How does a small protein hold on to a surface where charged glutamates lie among prolines and aromatic rings? Water already suits a carboxylate well, so a binder that covers one must offer something in return, while also fitting the nonpolar patches beside it. That is the problem posed by this site on a DNA glycosylase from Eubacteriales, and our binder is a nanobody. Every structure and outcome here is computed by a predictive model, and real binding may differ.

The target sequence is: MEETVRSIHPYEPYIPEGATKLIIGTMPPFRFCTSGGRALHDNDVDFYYGSRDNSFWKLLSEVTDTPLAFTNTVEAVNQRKQLLQELHIGITDIVGSCIHRNGKSDDASLISIEPKPLDQLLLEYPNIEELIYTSRAEVKKLIHRFFADKGPHPRRKDNTWEESVWINGRPYGVTRLYSPSPIALWSVSADARLEQYRRVFITGSI

The starting nanobody is: DVQLQESGGGLVQAGGSLRLSCAASGSTINDYTTGWWRQAPGKEREFVARIRRDGSIYLADSVKGRFTISIDSAENTLALQMNRLKPEDTAVYYCFASYVFRYWGQGTQVTVSS

Predicted starting complex, target first:
């Protein structure tokens, strides 16, 4: 017997005032949703990328030289929020609700997607000029499905964003991370992943 | 779900003031980021102001110095104080509340005559 259930995203966007960049993922694992029973383990963190099996915060902790607790506590959540504030980076996911196929958490199992209102959110935080997708392809597909406008790739004087997207009649720079999920760890070496995070979060986009 | 109802719209002469109110029911307004958008005839909706759950405020450049946003937690209401009104402020004003999704009121008409 196979059950389908609609999951609602557990978190509002977290966007520090003055943020210049926005991290955009898809959806937390099923167990993090009310539909999945809010079945967090002691070493999950109740926040974006808080699964004990996800490498995002471990990578960010290492490149920023900022110790983070990996425990199911309010303090661990506040550490992550404080780090984002220091980096001037917001974080959200594109999915507001969806159906988890067979209770699985991978992006290919997400159907009947209703997005968060990313377009309106971006107008309310006008200092955001770059978007950081936490996947090579899946976030990009969803952004283009729900939000992207047509527009030319913008020219910048001494540098050019590697990639861009138009939302609300203006361009945003785009960086696509190697996914921090455990399934994606097979696609690229740990060193390459760490080097990418250093370039994106410490030295800026290349 | 939260339900939102605007009030306080009307006709006012240029240079005048008006205070909009947005009553929330079904949930506590302090649990949301809340704010105002407006839509003039023949134009797209335009962001006006928002206030986050931590109290931080952002106003669009077109209204800075003239509009003030606030929450009355005891009455579960959001307010927009509009001073030095101009004809270009004429619009239907919508309040919103946002967490994961966004909820909208039905709108209240503000008309600024010369």
């Amino acid at each position: 017997m196979e059950e389908t259930v609609r999951s609602i995203h557990p978190y509002e966007p977290y966007i520090p005032e003055g943020a210049t960049k926005l991290i955009i993922g898809t959806m937390p694992p099923f167990r993090f949703c009310t539909s999945g029973g809010r079945a967090l383990h002691d070493n999950d963190v109740d926040f974006y990328y808080g699964s004990r099996d996800n490498s995002f915060w471990k990578l960010l902790s290492e490149v920023t030289d900022t110790p983070l607790a990996f425990t199911n506590t309010v303090e661990a959540v506040n550490q992550r929020k404080q780090l984002l504030q220091e980096l001037h980076i917001g974080i959200t996911d594109i999915v507001g609700s969806c159906i988890h196929r067979n209770g699985k958490s991978d992006d290919a199992s997400l159907i009947s997607i209703e997005p968060k209102p990313l377009d309106q959110l971006l107008l309310e935080y006008p200092n955001i000029e770059e978007l950081i997708y936490t996947s090579r392809a899946e976030v990009k597909k969803l952004i283009h499905r729900f939000f992207a406008d047509k527009g030319p790739h913008p020219r910048r004087k001494d540098n050019t964003w590697e990639e861009s997207v138009w939302i609300n009649g203006r361009p945003y720079g785009v960086t696509r991370l190697y996914s921090p999920s455990p399934i994606a760890l097979w696609s690229v070496s740990a060193d390459a992943r760490l080097e990418q995070y250093r370039r994106v979060f410490i030295t800026g986009s290349i | 779900d939260v339900q939102l109802q605007e009030s306080g719209g009307g006709l006012v002469q240029a240079g005048g003031s008006l205070r909009l109110s947005c009553a929330a029911s079904g949930s506590t307004i302090n649990d949301y980021t809340t704010g105002w958008w407006r839509q003039a005839p023949g134009k797209e909706r335009e962001f006006v102001a928002r206030i986050r759950r931590d109290g931080s405020i952002y106003l669009a450049d077109s209204v800075k110095g003239r509009f003030t946003i606030s929450i009355d937690s005891a009455e579960n209401t959001l307010a927009l104080q509009m001073n030095r009104l101009k004809p270009e402020d004429t619009a239907v004003y919508y309040c919103f509340a946002s967490y994961v999704f966004r909820y909208w009121g039905q709108g209240t008409q503000v008309t600024v005559s010369s």

Residues are numbered sequentially along each chain, without an antibody numbering scheme. Each substitution is made in the nanobody, on the best design so far.

Does R to D at position 102 make a better or a worse binder? This CDR3 arginine lies against the target's Q120, hydrogen bonds to it, and forms a salt bridge with E124. The prediction is a far worse binder, with no reliable placement on the target. Aspartate is probably too short to take over these contacts, and it brings a negative charge toward E124.

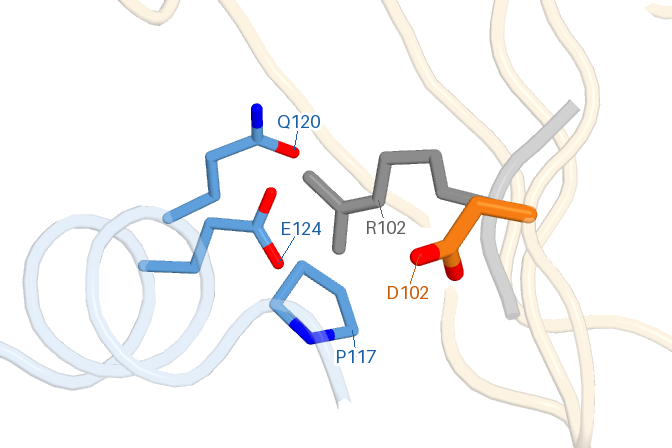
R to D at position 102, laid onto the earlier pose near P117, Q120 and E124, with the old side chain gray, the new one orange and target residues blue. Each close-up shows one of several predicted models, with close polar atoms joined by dashes; the text goes by what most predictions agree on, which may be fewer bonds.

Which better describes F to W at position 96, stronger or weaker? The nanobody's F96, in CDR3, only grazes the target's E124. The variant is predicted to be much weaker, and its position becomes uncertain. So light a contact does not explain the loss, though the larger ring may crowd the base of the loop.

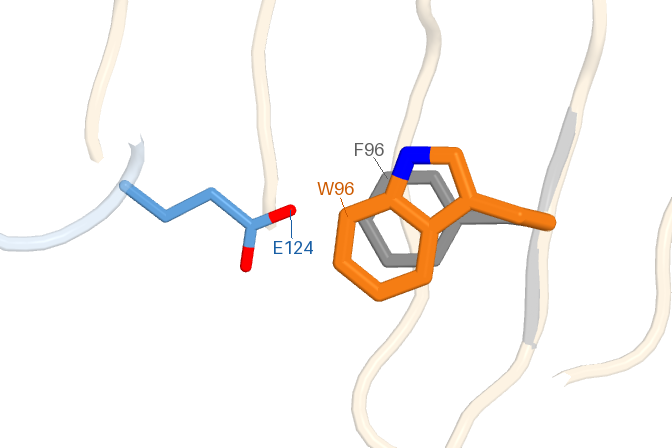
F to W at position 96, overlaid on the earlier pose beside the target's E124.

How does F to W at position 101 rank against the best design so far? This CDR3 phenylalanine rests on the target's G96, S97 and E114. The unchanged design is expected to bind far more strongly, and the variant finds no convincing pose. A glycine lets a ring come close to the target's backbone, where there may be little room for a bigger one.

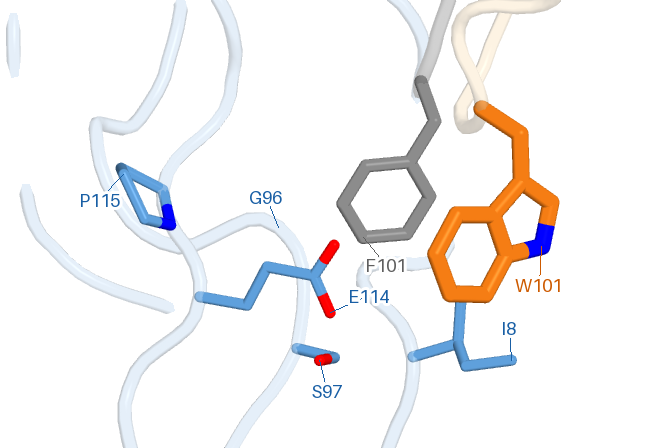
F to W at position 101, overlaid on the earlier pose near the target's G96, S97 and E114.

Suppose we put V to W at position 100: which way would binding move? This CDR3 valine nestles against the target's H9, G96 and K116. Predicted binding moves sharply downward, leaving no dependable arrangement of the two proteins. A space that suits a small branched side chain probably cannot hold tryptophan.

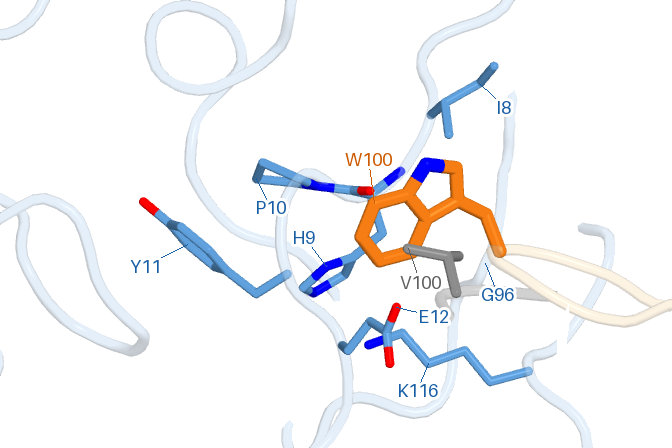
V to W at position 100, with the target's H9, G96, K116 and neighbors.

Does binding survive Y to I at position 99 intact? The tyrosine, also in CDR3, lies against the target's E12. No, the model has it weakening greatly and cannot place the variant with confidence. Isoleucine has neither a flat ring nor a hydroxyl, and either could matter here.

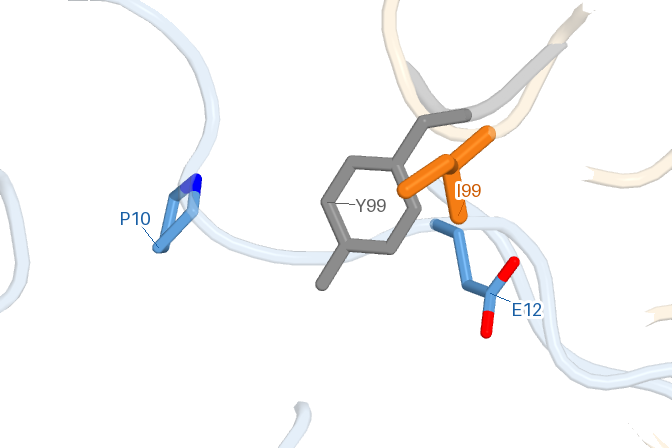
Y to I at position 99, overlaid on the earlier pose near the target's P10 and E12.

Where does R to L at position 52 land? This CDR2 arginine hydrogen bonds to the backbone of the target's I15, pairs with E17 and leans on Y125. It lands far below the best design so far in the prediction, without a settled pose. Leucine can offer neither a hydrogen bond nor a positive charge, which likely accounts for the fall.

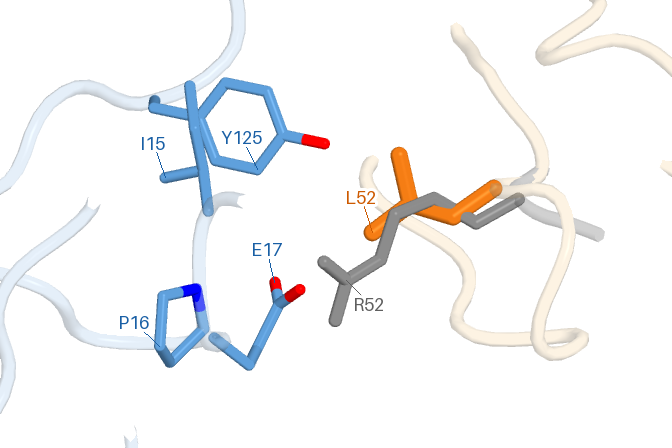
R to L at position 52, overlaid on the earlier pose near the target's I15, E17 and Y125.

Would you call R to W at position 50 a change for better or worse? R50, in CDR2, makes a salt bridge with the target's E17 and packs against Y125. It is modelled as much worse, and no trustworthy complex emerges. Tryptophan could in principle lie against a tyrosine, but it is rigid and cannot balance the glutamate's charge.

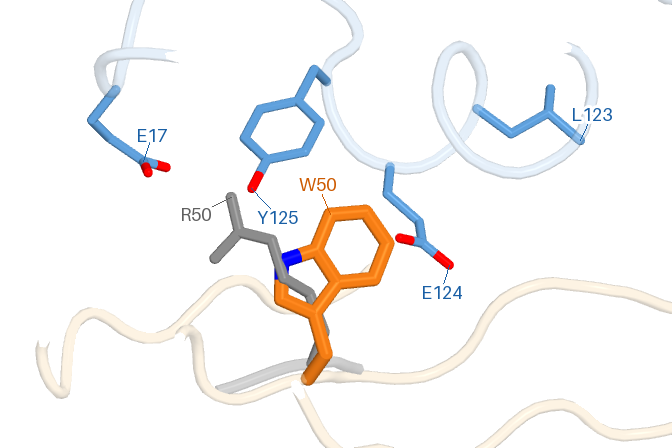
R to W at position 50, overlaid on the earlier pose near the target's E17, E124 and Y125.

Is R to D at position 50 stronger or weaker than the design whose arginine meets the target's E17 and Y125? It is far weaker by prediction, with its placement unresolved. Reversing the charge presumably trades attraction to E17 for repulsion, with the target's E124 also close by.

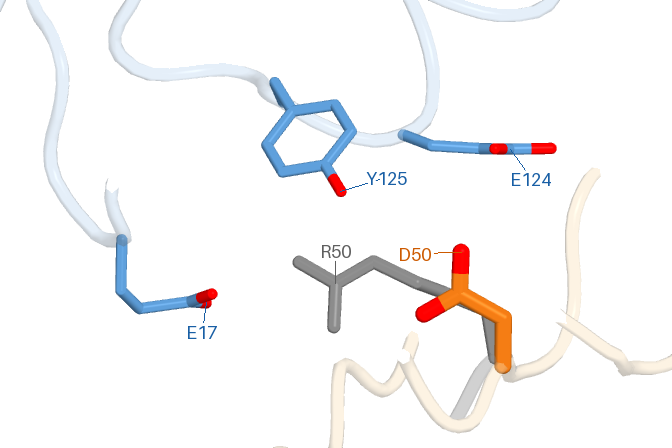
R to D at position 50, overlaid on the earlier pose beside the target's E17, E124 and Y125.

Now rank R to Y at position 50 against that same arginine, with its hold on the target's E17 and Y125: which binds more strongly? The arginine design is predicted to win by a wide margin, and the variant has no clear pose. Even a ring with a hydroxyl seems no substitute. All three replacements lack a positive charge, suggesting that charge is what this position needs.

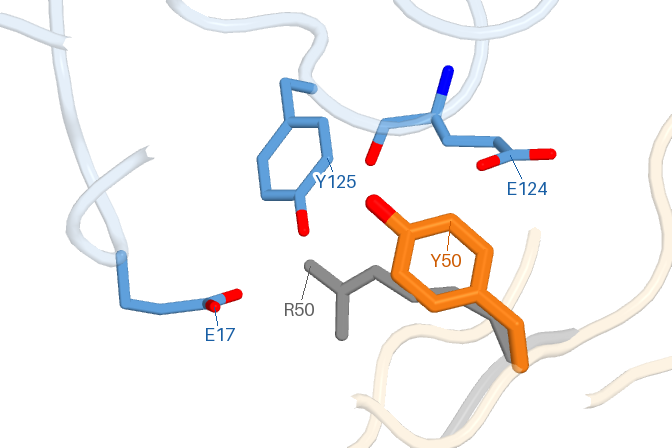
R to Y at position 50, overlaid on the earlier pose with the target's E17, E124 and Y125.

If the design acquires Y to H at position 99, replacing the ring that rests on the target's E12, which way does binding go? Steeply downward, the model expects, and it settles on no pose. Histidine is aromatic and polar but shorter, so tyrosine's particular size and reach may be what count.

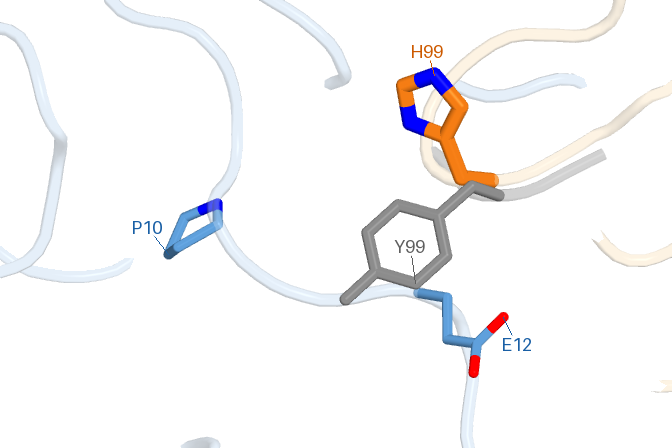
Y to H at position 99, with the target's P10 and E12.

Can binding come through V to F at position 100, where valine meets the target's H9, G96 and K116? No, predicted binding drops heavily, and the docking is uncertain. Together with the tryptophan result, this suggests a space too tight for large rings.

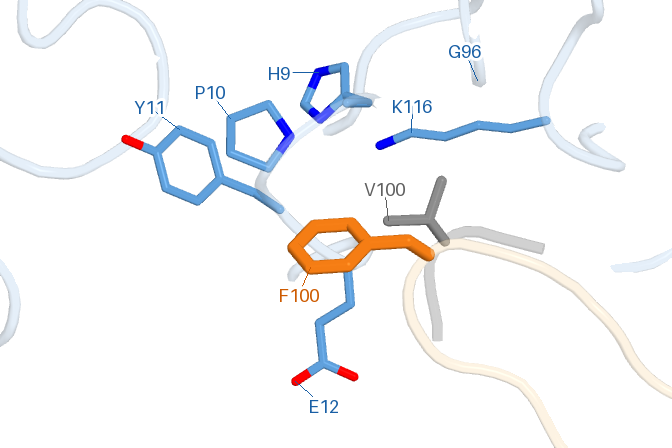
V to F at position 100, overlaid on the earlier pose near the target's H9, G96 and K116.

Where would you place I to T at position 57, a CDR2 residue with no consistent target contact? The prediction puts it above the best design so far, so T57 is carried forward. Threonine just brushes the target's E17. A smaller, polar side chain may sit more comfortably near that carboxylate, but such a faint contact hardly explains the gain.

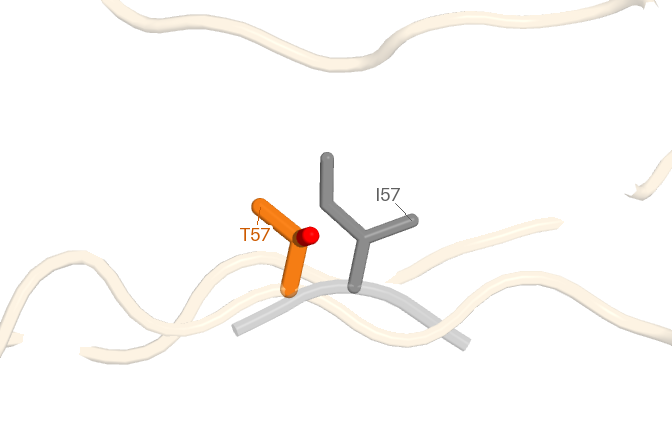
I to T at position 57, with no target residue close enough to be drawn.

Is the nanobody better or worse for Y to W at position 58? In the starting complex, this CDR2 tyrosine rests on the target's P126. The computed answer is worse. The nanobody adopts a different pose, with W58 against the target's T66, Q79, Q82 and L83. The larger ring may fit the original arrangement less well, and its new contacts evidently do not compensate.

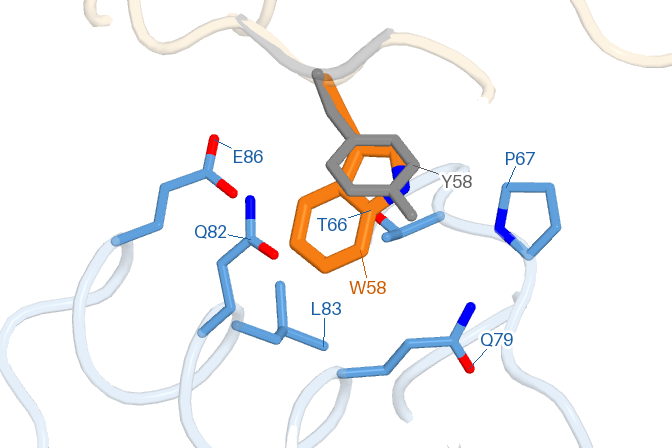
Y to W at position 58, with the old binder laid onto the new pose near the target's T66, Q79, Q82 and L83.

Stronger or weaker: what do you expect of R to V at position 53? This CDR2 arginine forms a salt bridge with the target's E12. The model expects a much weaker binder and offers no firm pose. Short, uncharged valine cannot pair with a glutamate, so that salt bridge appears important.

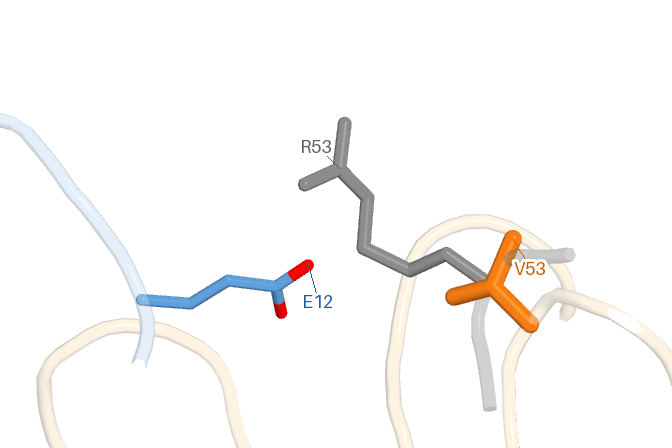
R to V at position 53, with the target's E12.

Which ranks higher, the best design so far or N to S at position 30, where the CDR1 asparagine makes no lasting target contact? Neither; their predicted binding is about equal, and N30 stays. Serine makes no lasting contact either, so the interface probably takes little notice of the exchange.

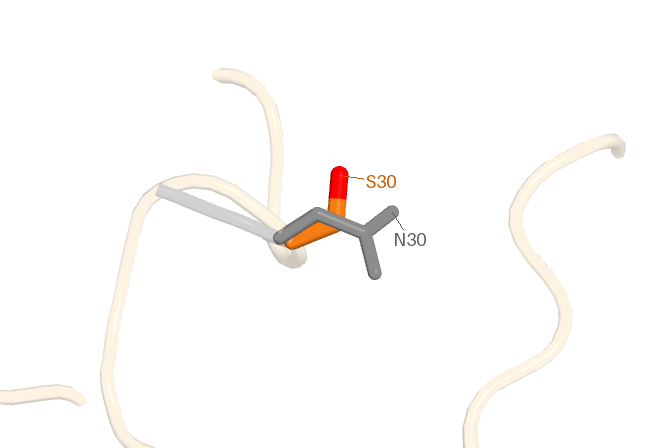
N to S at position 30, with no target residue near enough to be shown.

Which direction would binding take with R to K at position 52? In the current design, the arginine hydrogen bonds to the target's I15 backbone, lies against E17 and forms a salt bridge with it. Strongly upward, according to the prediction, and K52 joins T57. Lysine keeps all those interactions and supplies the charge that leucine lacked. The contacts do not explain its advantage over arginine, although its compact tip may fit more easily.

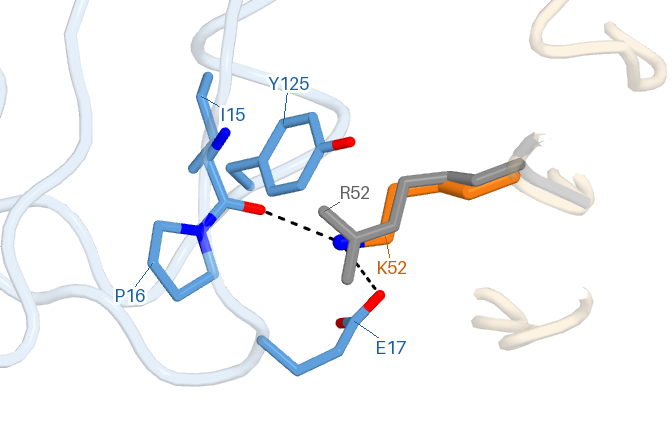
R to K at position 52, with the target's I15, P16, E17 and Y125.

Does binding hold up under R to Y at position 102, where arginine packs and hydrogen bonds with the target's Q120 and pairs with E124? Yes, it is predicted to improve, and Y102 is kept. The tyrosine lies against the target's P117 and Q120 and hydrogen bonds to E124.

Other contacts shift too. The nanobody's R50 exchanges a hydrogen bond to the E124 backbone for a salt bridge with that residue, T33 gains a hydrogen bond to E12, and R45 gains one to Q120. Its W37 loses its packing on Q120 and its hydrogen bond to E124. Position 102 thus seems to need reach and a hydrogen bond donor, both missing in aspartate, more than a positive charge, perhaps because R50 can supply that.

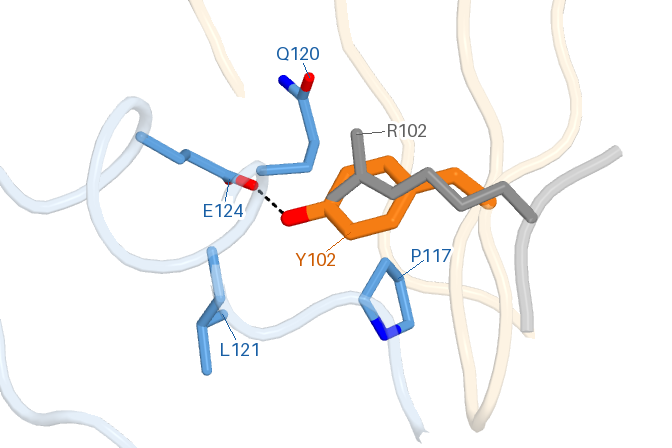
R to Y at position 102, with the target's P117, Q120, L121 and E124.

And where does Y to M at position 99 fall? By now this tyrosine lies along the target's P10, Y11 and E12 and hydrogen bonds to the P10 backbone. It falls far below the best design so far in predicted binding, and Y99 stays. Methionine only skims the target's E12 and P13. The nanobody's R50 returns from its salt bridge with E124 to a backbone hydrogen bond, R45 loses its hydrogen bond to Q120, and W104 stops packing there. Like isoleucine and histidine, methionine probably cannot reproduce a broad ring tipped with a hydroxyl.

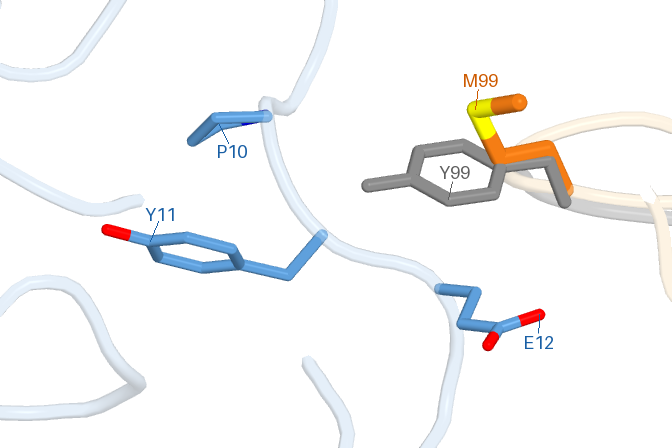
Y to M at position 99, with the target's P10, Y11 and E12.

The best design overall therefore carries I to T at position 57, R to K at position 52 and R to Y at position 102. It is predicted to bind far better than the start, with a confidently modelled interface.

Its sequence is: DVQLQESGGGLVQAGGSLRLSCAASGSTINDYTTGWWRQAPGKEREFVARIKRDGSTYLADSVKGRFTISIDSAENTLALQMNRLKPEDTAVYYCFASYVFYYWGQGTQVTVSS

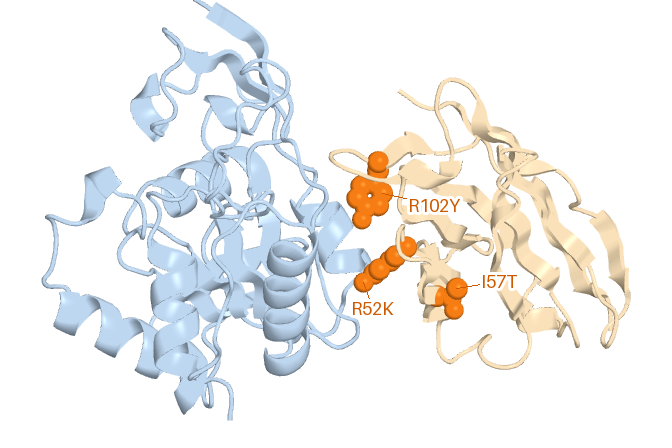
The whole final complex, with the target pale blue, the binder pale orange and the side chains that differ from the start as orange spheres.

So what does this target want? The predictions favor positive charges in CDR2 facing its glutamates: R50 for E17 and E124, K52 for E17 and the I15 backbone, and R53 for E12. They also favor threonine at position 57 and tyrosine at 58.

In CDR3 they favor a close fit: Y99 along the target's P10 to E12, small V100 against H9, G96 and K116, F101 on G96 and E114, and Y102 lying on P117 and Q120 while hydrogen bonding to E124. The nanobody's F96 and its framework residues W37, R45, F47 and W104 complete the contact with the target's helix from Q120 to E124.

The predictions argue against removing those CDR2 charges, putting aspartate at 50 or 102, replacing Y99 with isoleucine, histidine or methionine, and adding bulk at 58, 96, 100 or 101.